User: The target is an ABM domain-containing protein from Paenibacillus, possibly just one domain of it, and the binder is a nanobody.

Target: MFVKMYIYHVNLTRIAEYEKIMERADKLYKRYVNYELFYMESEEDPGKFIEVQTYASEELYEIGHKLINKDPEFMDLYQSFEAVLAPHNKEIHEETLRDH

Starting nanobody: QVQLVESGGGLVQAGGSLRLACIASGRTSSLYATAWFRQAPGKEREFVAAIRRSDGRTYYGESVKGRFTISRDNAKNTVYLQMNRLKPEDTAVYFCAARLFDFRYQDDEDDYIFWGQGTQVTVSS

This is the structural model for those sequences.
């Protein structure tokens, strides 16, 4: 199993918009790759989200993302996602996890 | 939107040195890596070097390893390519490129979605 984890802060006033963006992103990704998406907000740090994407293998992740890169809708989603990040903290922390 | 602008190209004699700069603007904090590619007339685009934004790890094409050095200045949102011991075979348009996703191999140009306009490097014999 190949796992991507992303940690970021969403603008508290735009969480409903963030949820719509995530729904659009999930539909786009599932056109190209069999994966699962989970995202959760921290109770202790409002607006902090942890996003987890799971793939059966690194190869499936890469094949899917090479196709996603070429889809014109992806750039629109990327811009929309960055626009809803917290205005004073737009950093996205990224980790790659593997099963043992 | 990320925009990339190259500078520092020009004419140089064989054995000389040149330093290219790639200046990034826009939302650069989500970029995974920045790379240089080059294309000589009538040839396919060739990977030159890449640098990972998060930790500064570097990668080089075999034809430039030991002669070229990629580096970054985060305060200026700029990535540099120092080119030493230049040869006529290094003559090309040099392109800066950037990508969002983590892929294992740095040299696949299809993985890079932001591209500069290119800067000409000419190495005379």
């Amino acid at each position: 199993m190949f796992v991507k984890m992303y940690i970021y802060h969403v603008n508290l006033t735009r969480i409903a918009e963030y949820e719509k963006i995530m729904e659009r992103a999930d539909k786009l990704y599932k056109r190209y790759v069999n994966y699962e998406l989970f995202y959760m907000e921290s109770e202790e740090d409002p607006g902090k989200f942890i996003e987890v994407q799971t793939y059966a293998s690194e190869e499936l992740y890469e094949i899917g993302h090479k196709l996603i890169n070429k889809d014109p809708e992806f750039m629109d989603l990327y811009q929309s996602f960055e626009a809803v990040l917290a205005p004073h903290n737009k950093e996205i922390h990224e980790e790659t996890l593997r099963d043992h | 939107q990320v925009q990339l602008v190259e500078s520092g190209g020009g004419l140089v004699q064989a054995g000389g040195s040149l330093r290219l700069a790639c200046i990034a603007s826009g939302r650069t904090s989500s970029l995974y890596a920045t790379a240089w590619f080059r294309q000589a007339p009538g040839k396919e685009r060739e990977f030159v070097a890449a640098i990972r934004r998060s930790d500064g790890r570097t990668y080089y094409g075999e034809s430039v390893k030991g002669r070229f050095t990629i580096s970054r200045d985060n305060a200026k949102n700029t990535v540099y390519l120092q080119m030493n011991r230049l040869k006529p075979e290094d003559t090309a348009v040099y392109f800066c490129a950037a990508r969002l996703f983590d892929f294992r191999y740095q040299d696949d140009e299809d993985d890079y979605i932001f591209w500069g306009q290119g800067t000409q490097v000419t190495v005379s014999s």

What is the site like?

Advisor: It is mostly helical, with nearby strands and loops, and mixes charged and aromatic side chains. The nanobody meets it mainly through CDR3, helped by CDR1. Numbering is sequential along each chain, not an antibody scheme. All structures and binding effects here are computed estimates, untested by experiment.

User: What happens with the binder's Asp108 to Glu, in CDR3?

Advisor: Asp108 forms a salt bridge with target Lys66. The edit is predicted to be neutral and is not kept. Glu108 makes no lasting contact, suggesting that this bridge is dispensable.

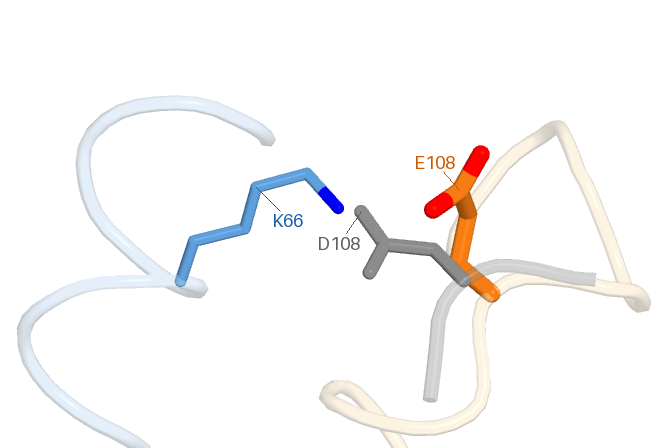
Asp108 to Glu near Lys66, with the old side chain gray, the new one orange and target residues blue. Each close-up shows one of several predicted models, with close polar atoms joined by dashes; the text counts only contacts that most of the models share.

User: And Ser29 to Gly in CDR1, with Asp102 to Ser and Arg104 to Leu in CDR3?

Advisor: Ser29 grazes the target, Asp102 pairs with target Lys4, and Arg104 with target Glu59 and Glu62. This variant is expected to be a much weaker binder. It has no reliable modeled placement, perhaps because both charged anchors are gone.

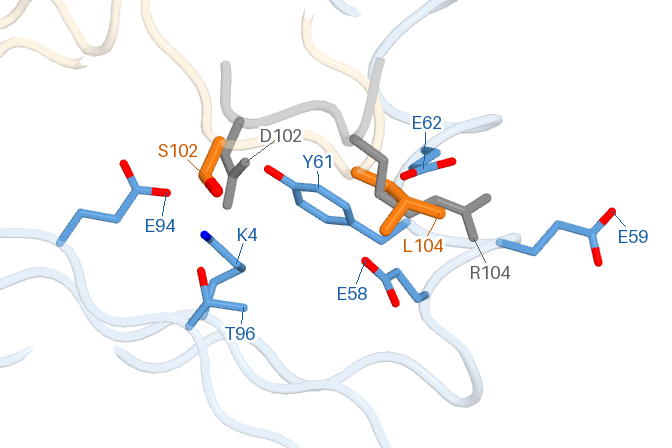
Asp102 to Ser and Arg104 to Leu, with target Lys4, Glu59 and Glu62.

User: What about Tyr32 to Lys in CDR1, plus Asp102 to Tyr?

Advisor: Tyr32 only brushes target Glu94, and Asp102, while paired with Lys4, also lies near that acid. The variant is superior by the score and becomes the working design. Lys32 forms a salt bridge with Glu94, while Tyr102 rests against target Phe2 and Tyr61 and hydrogen-bonds to Glu58. Replacing repulsion with attraction near Glu94 may help, though neither edit is isolated.

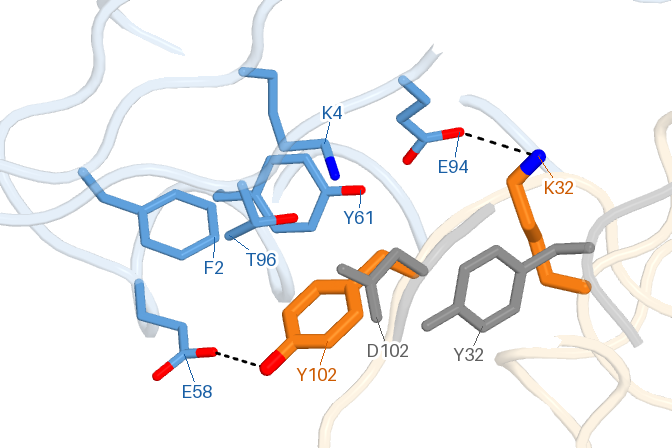
Tyr32 to Lys and Asp102 to Tyr, with target Phe2, Glu58, Tyr61 and Glu94.

User: How do Arg27 to Thr in CDR1, and Ile113 to Phe and Phe114 to Tyr in CDR3, fare?

Advisor: Arg27 pairs with target Glu82 and touches Lys90. Ile113 lies against target Asn69, Phe74 and Met75, and Phe114 against Met75. Together the edits are predicted to be neutral and are not retained. Thr27 hydrogen-bonds to Glu82 and both new rings keep their predecessors' partners, which may explain the tolerance.

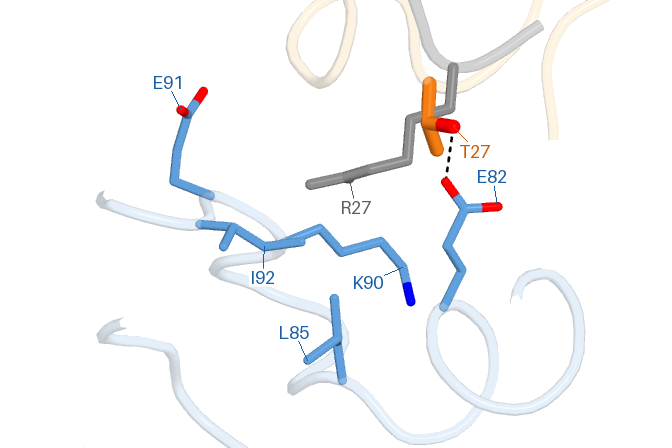
Arg27 to Thr, with target Glu82 and Lys90.

User: What of Phe103 to Tyr with Asp110 to Glu, both in CDR3?

Advisor: Phe103 sits against target Glu62, His65 and Lys66. Asp110 touches target Lys66 and Asn69 and pairs with Lys70. The variant is far inferior by the score. No trustworthy complex emerges, so contacts cannot explain why such conservative edits cost so much.

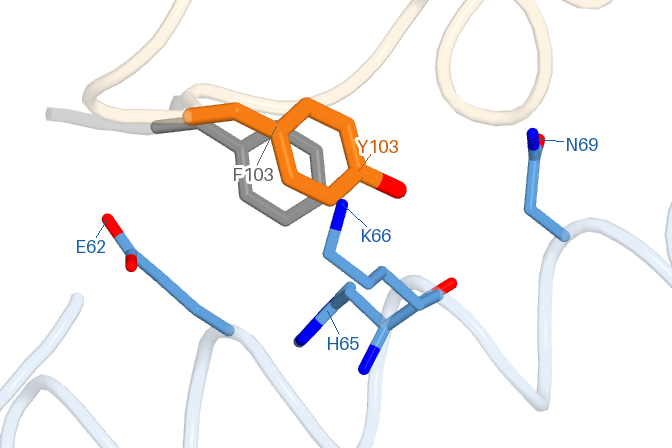
Phe103 to Tyr, with target Glu62, His65 and Lys66.

User: And Tyr102 to Leu with Tyr112 to Val?

Advisor: Tyr102 contacts target Phe2, Glu58 and Tyr61, while Tyr112, also in CDR3, skims Asn69. The pair is predicted to be strongly deleterious, leaving the binding position uncertain. Leucine cannot supply the hydroxyl bond to Glu58, but Tyr112 might also support the loop's shape.

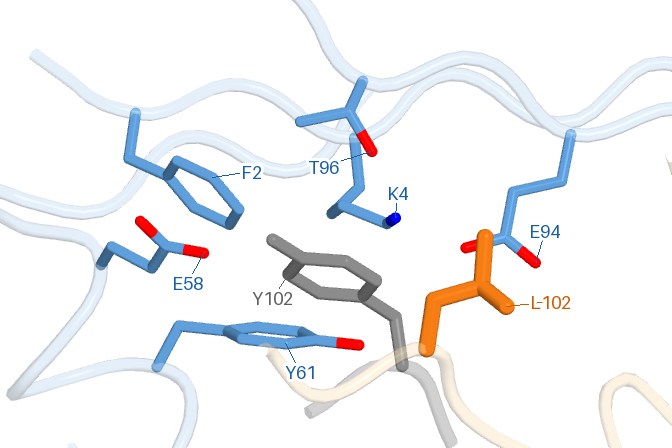
Tyr102 to Leu, with target Phe2, Glu58 and Tyr61.

User: What does Asp111 to Leu do alone?

Advisor: In CDR3, Asp111 pairs with target Lys66, and its backbone bonds to Asn69. The edit is predicted to be neutral, so the working design stands. Leu111 keeps the backbone bond and leans on Lys66, whose long hydrocarbon stem may offer packing that offsets the lost salt bridge.

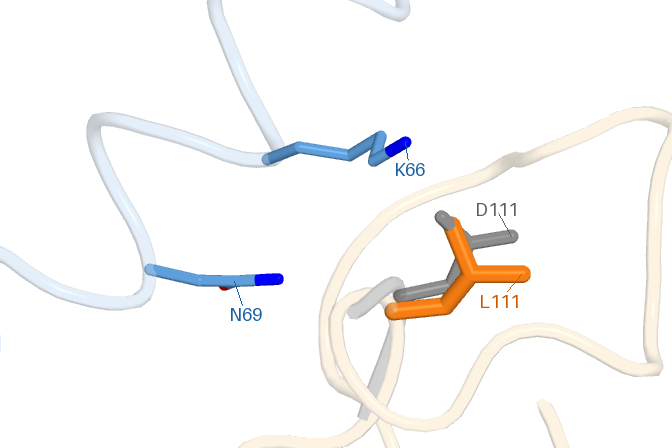
Asp111 to Leu, with target Lys66 and Asn69.

User: How about Phe103 to Met, Asp108 to Asn and Phe114 to Trp?

Advisor: Phe103 covers target Glu62, His65 and Lys66, Asp108 pairs with Lys66, and Phe114 touches Met75. A much weaker binder is expected, with no dependable docking. Losing the ring at 103 or adding bulk at 114 could be responsible.

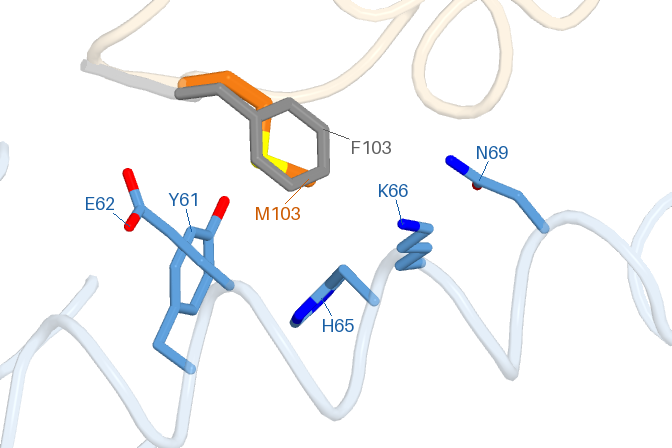
Phe103 to Met, with target Glu62, His65 and Lys66.

User: And Arg104 to Glu with Asp110 to Glu?

Advisor: Arg104 now bridges target Glu58 and Glu62, while Asp110 pairs with Lys70. By the score, this variant is far inferior. Glu110 keeps its salt bridge, but Glu104 loses both and puts a negative charge beside Glu62, making that reversal the likelier cause.

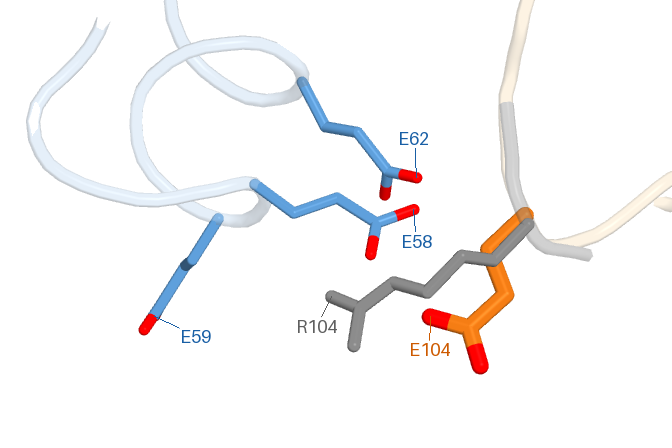
Arg104 to Glu, with target Glu58 and Glu62.

User: What comes of Leu100 to Phe and Phe101 to Leu, in CDR3?

Advisor: Leu100 nestles against target Phe74 and Tyr78, and Phe101 against His65, Ile68, Asn69 and Phe74. The swap is predicted to be highly deleterious, and the complex cannot be modeled with confidence. This patch may need particular shapes as well as hydrophobicity.

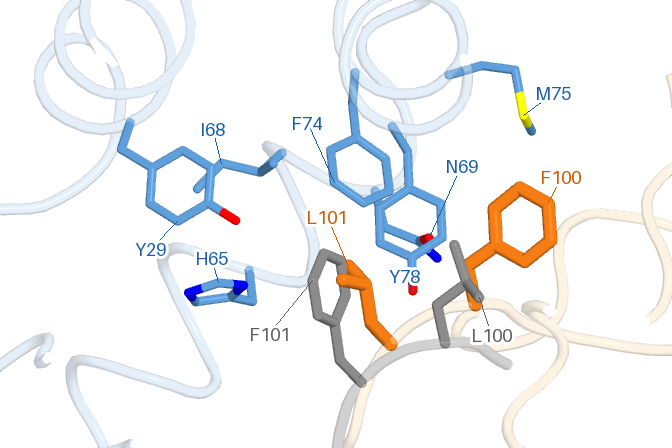
Leu100 to Phe and Phe101 to Leu, with target His65, Phe74 and Tyr78.

User: What about Tyr102 to Phe with Ile113 to Lys?

Advisor: Tyr102 hydrogen-bonds to target Glu58, and Ile113 touches Asn69, Phe74 and Met75. This is expected to be a far weaker binder, and its placement is unresolved. Either the missing hydroxyl or a charge against a largely nonpolar patch could account for it.

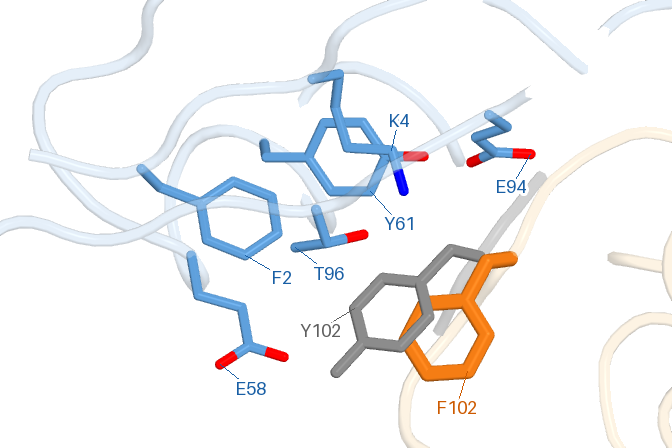
Tyr102 to Phe, with target Phe2, Glu58 and Tyr61.

User: And Phe103 to Tyr, Arg104 to Thr and Asp110 to Glu?

Advisor: Phe103 lies along target Glu62, His65 and Lys66, Arg104 bridges Glu58 and Glu62, and Asp110 pairs with Lys70. The set is predicted to be strongly deleterious, with no credible pose. The edits at 103 and 110 already fare poorly together, so Thr104 cannot be singled out.

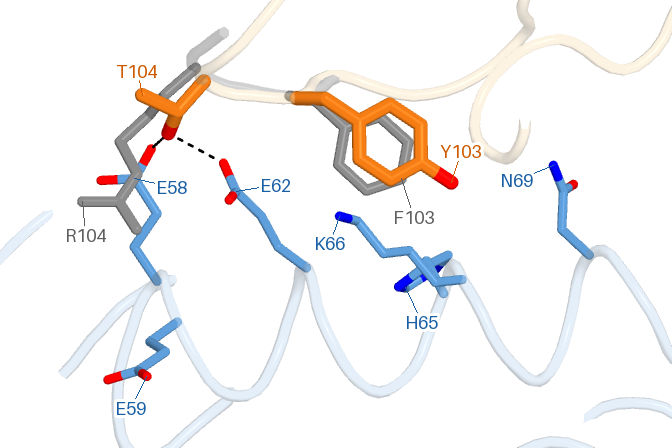
Phe103 to Tyr and Arg104 to Thr, with target Glu58, Glu62 and His65.

User: How do Tyr102 to Ala and Phe103 to Leu compare?

Advisor: The two rings span target Phe2, Glu58, Tyr61, Glu62, His65 and Lys66. The variant is greatly inferior by the score. Ala102 retains only a backbone bond to Tyr61, and Leu103 touches just Tyr61 and Glu62. The smaller side chains probably cover too little surface.

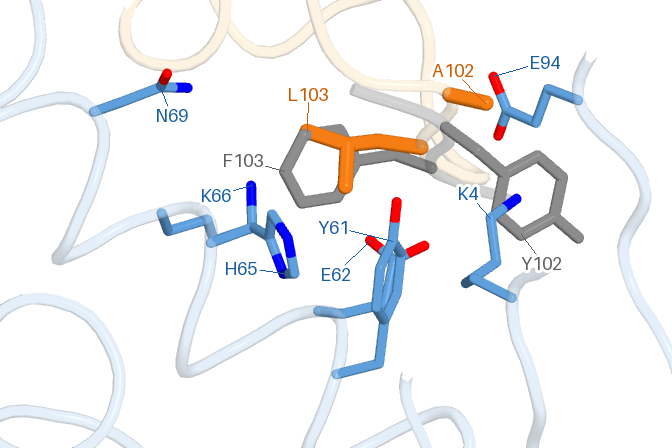
Tyr102 to Ala and Phe103 to Leu, with target Tyr61, Glu62 and His65.

User: What about Phe103 to Tyr, Asp110 to Glu and Asp111 to Leu?

Advisor: Phe103 meets target Glu62, His65 and Lys66, while Asp110 and Asp111 pair with Lys70 and Lys66 respectively. This variant is expected to be a stronger binder and becomes the working design. Tyr103 hydrogen-bonds to His65 and reaches Tyr61, Glu110 holds Lys70, and Leu111 lies against Glu62, His65 and Lys66. Binder Phe101 trades Ile68 and Asn69 for target Tyr6 and Glu94.

Leu111 is predicted to be neutral alone, and the other two strongly deleterious without it, so the gain depends on the combination. Perhaps leucine fills the space left as the ring at 103 shifts.

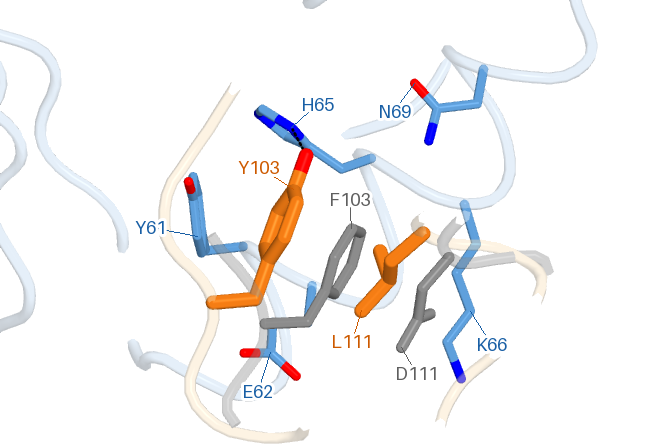
Phe103 to Tyr and Asp111 to Leu, with target Tyr61, Glu62, His65 and Lys66.

User: And Tyr105 to Thr, in CDR3?

Advisor: Tyr105 hardly reaches target Glu62. The edit is predicted to be beneficial and joins the working design. Thr105 bonds to Glu62 through both backbone and side chain, probably because its short reach places a hydroxyl where the acid can accept it.

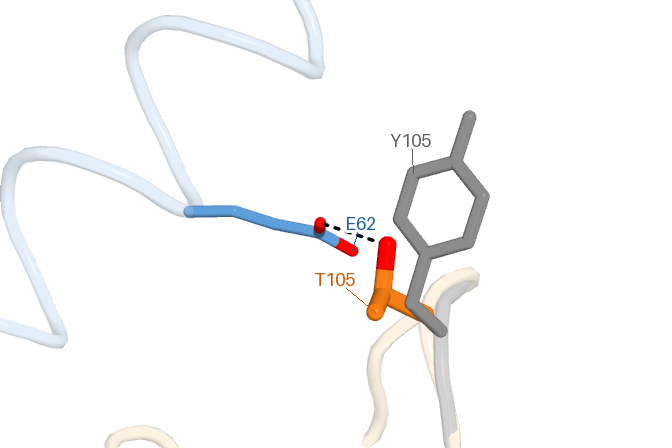
Tyr105 to Thr, with target Glu62.

User: What happens with Tyr102 to Glu, Thr105 to Tyr and Leu111 to Asp?

Advisor: Tyr102 now rests on target Glu94, with backbone bonds to it and Tyr61. Thr105 grips Glu62, and Leu111 touches Lys66. The variant is far inferior by the score and is dropped. Glu102 keeps those contacts, but Tyr105 loses its hold, Asp111 only grazes the target, and binder Lys32 loses its bridge to Glu94. Undoing useful contacts and setting an acid beside Glu94 may both contribute.

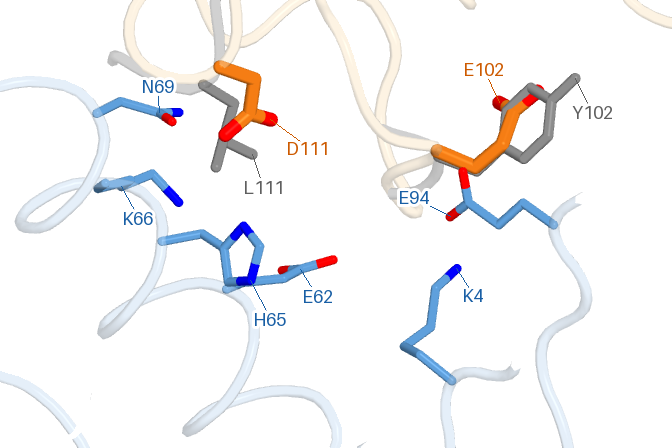
Tyr102 to Glu and Leu111 to Asp, with target Lys66 and Glu94.

User: Which design is best overall?

Advisor: The one carrying Tyr32 to Lys, Asp102 to Tyr, Phe103 to Tyr, Tyr105 to Thr, Asp110 to Glu and Asp111 to Leu. It is expected to be a much stronger binder than the start, with a confidently modeled interface.

Final nanobody: QVQLVESGGGLVQAGGSLRLACIASGRTSSLKATAWFRQAPGKEREFVAAIRRSDGRTYYGESVKGRFTISRDNAKNTVYLQMNRLKPEDTAVYFCAARLFYYRTQDDEELYIFWGQGTQVTVSS

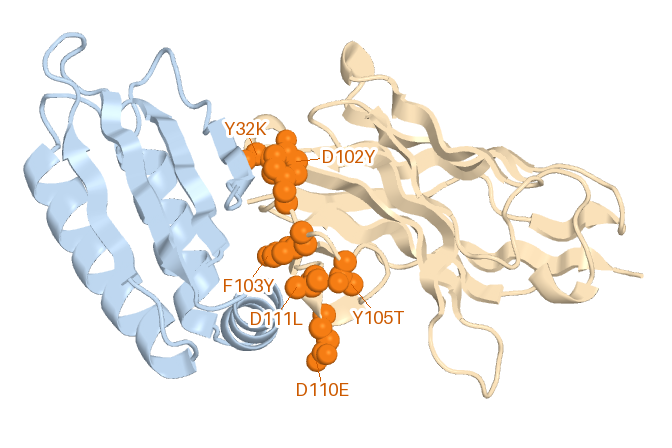
The final complex, with the target pale blue, the binder pale orange and side chains differing from the start as orange spheres.

User: What does this target want from a binder?

Advisor: The predictions favor a hydrophobic and aromatic CDR3 core: Leu100 and Phe101 against target Phe74, and tyrosines at 102 and 103 along target Tyr61, Glu94 and His65, with Leu111 accompanying Tyr103 and Glu110. Around it they favor complementary polar groups: binder Lys32 for target Glu94, Arg104 for Glu58, Thr105's hydroxyl for Glu62, and an acid at 110 for Lys70. Binder positions 113 and 114 suit hydrophobic or aromatic side chains near target Met75, while 27 and 108 appear more forgiving.

The predictions disfavor acids at binder positions 102 and 104, shrinking the central rings, swapping 100 and 101, and possibly a charge at 113, though all these lessons come from combined edits.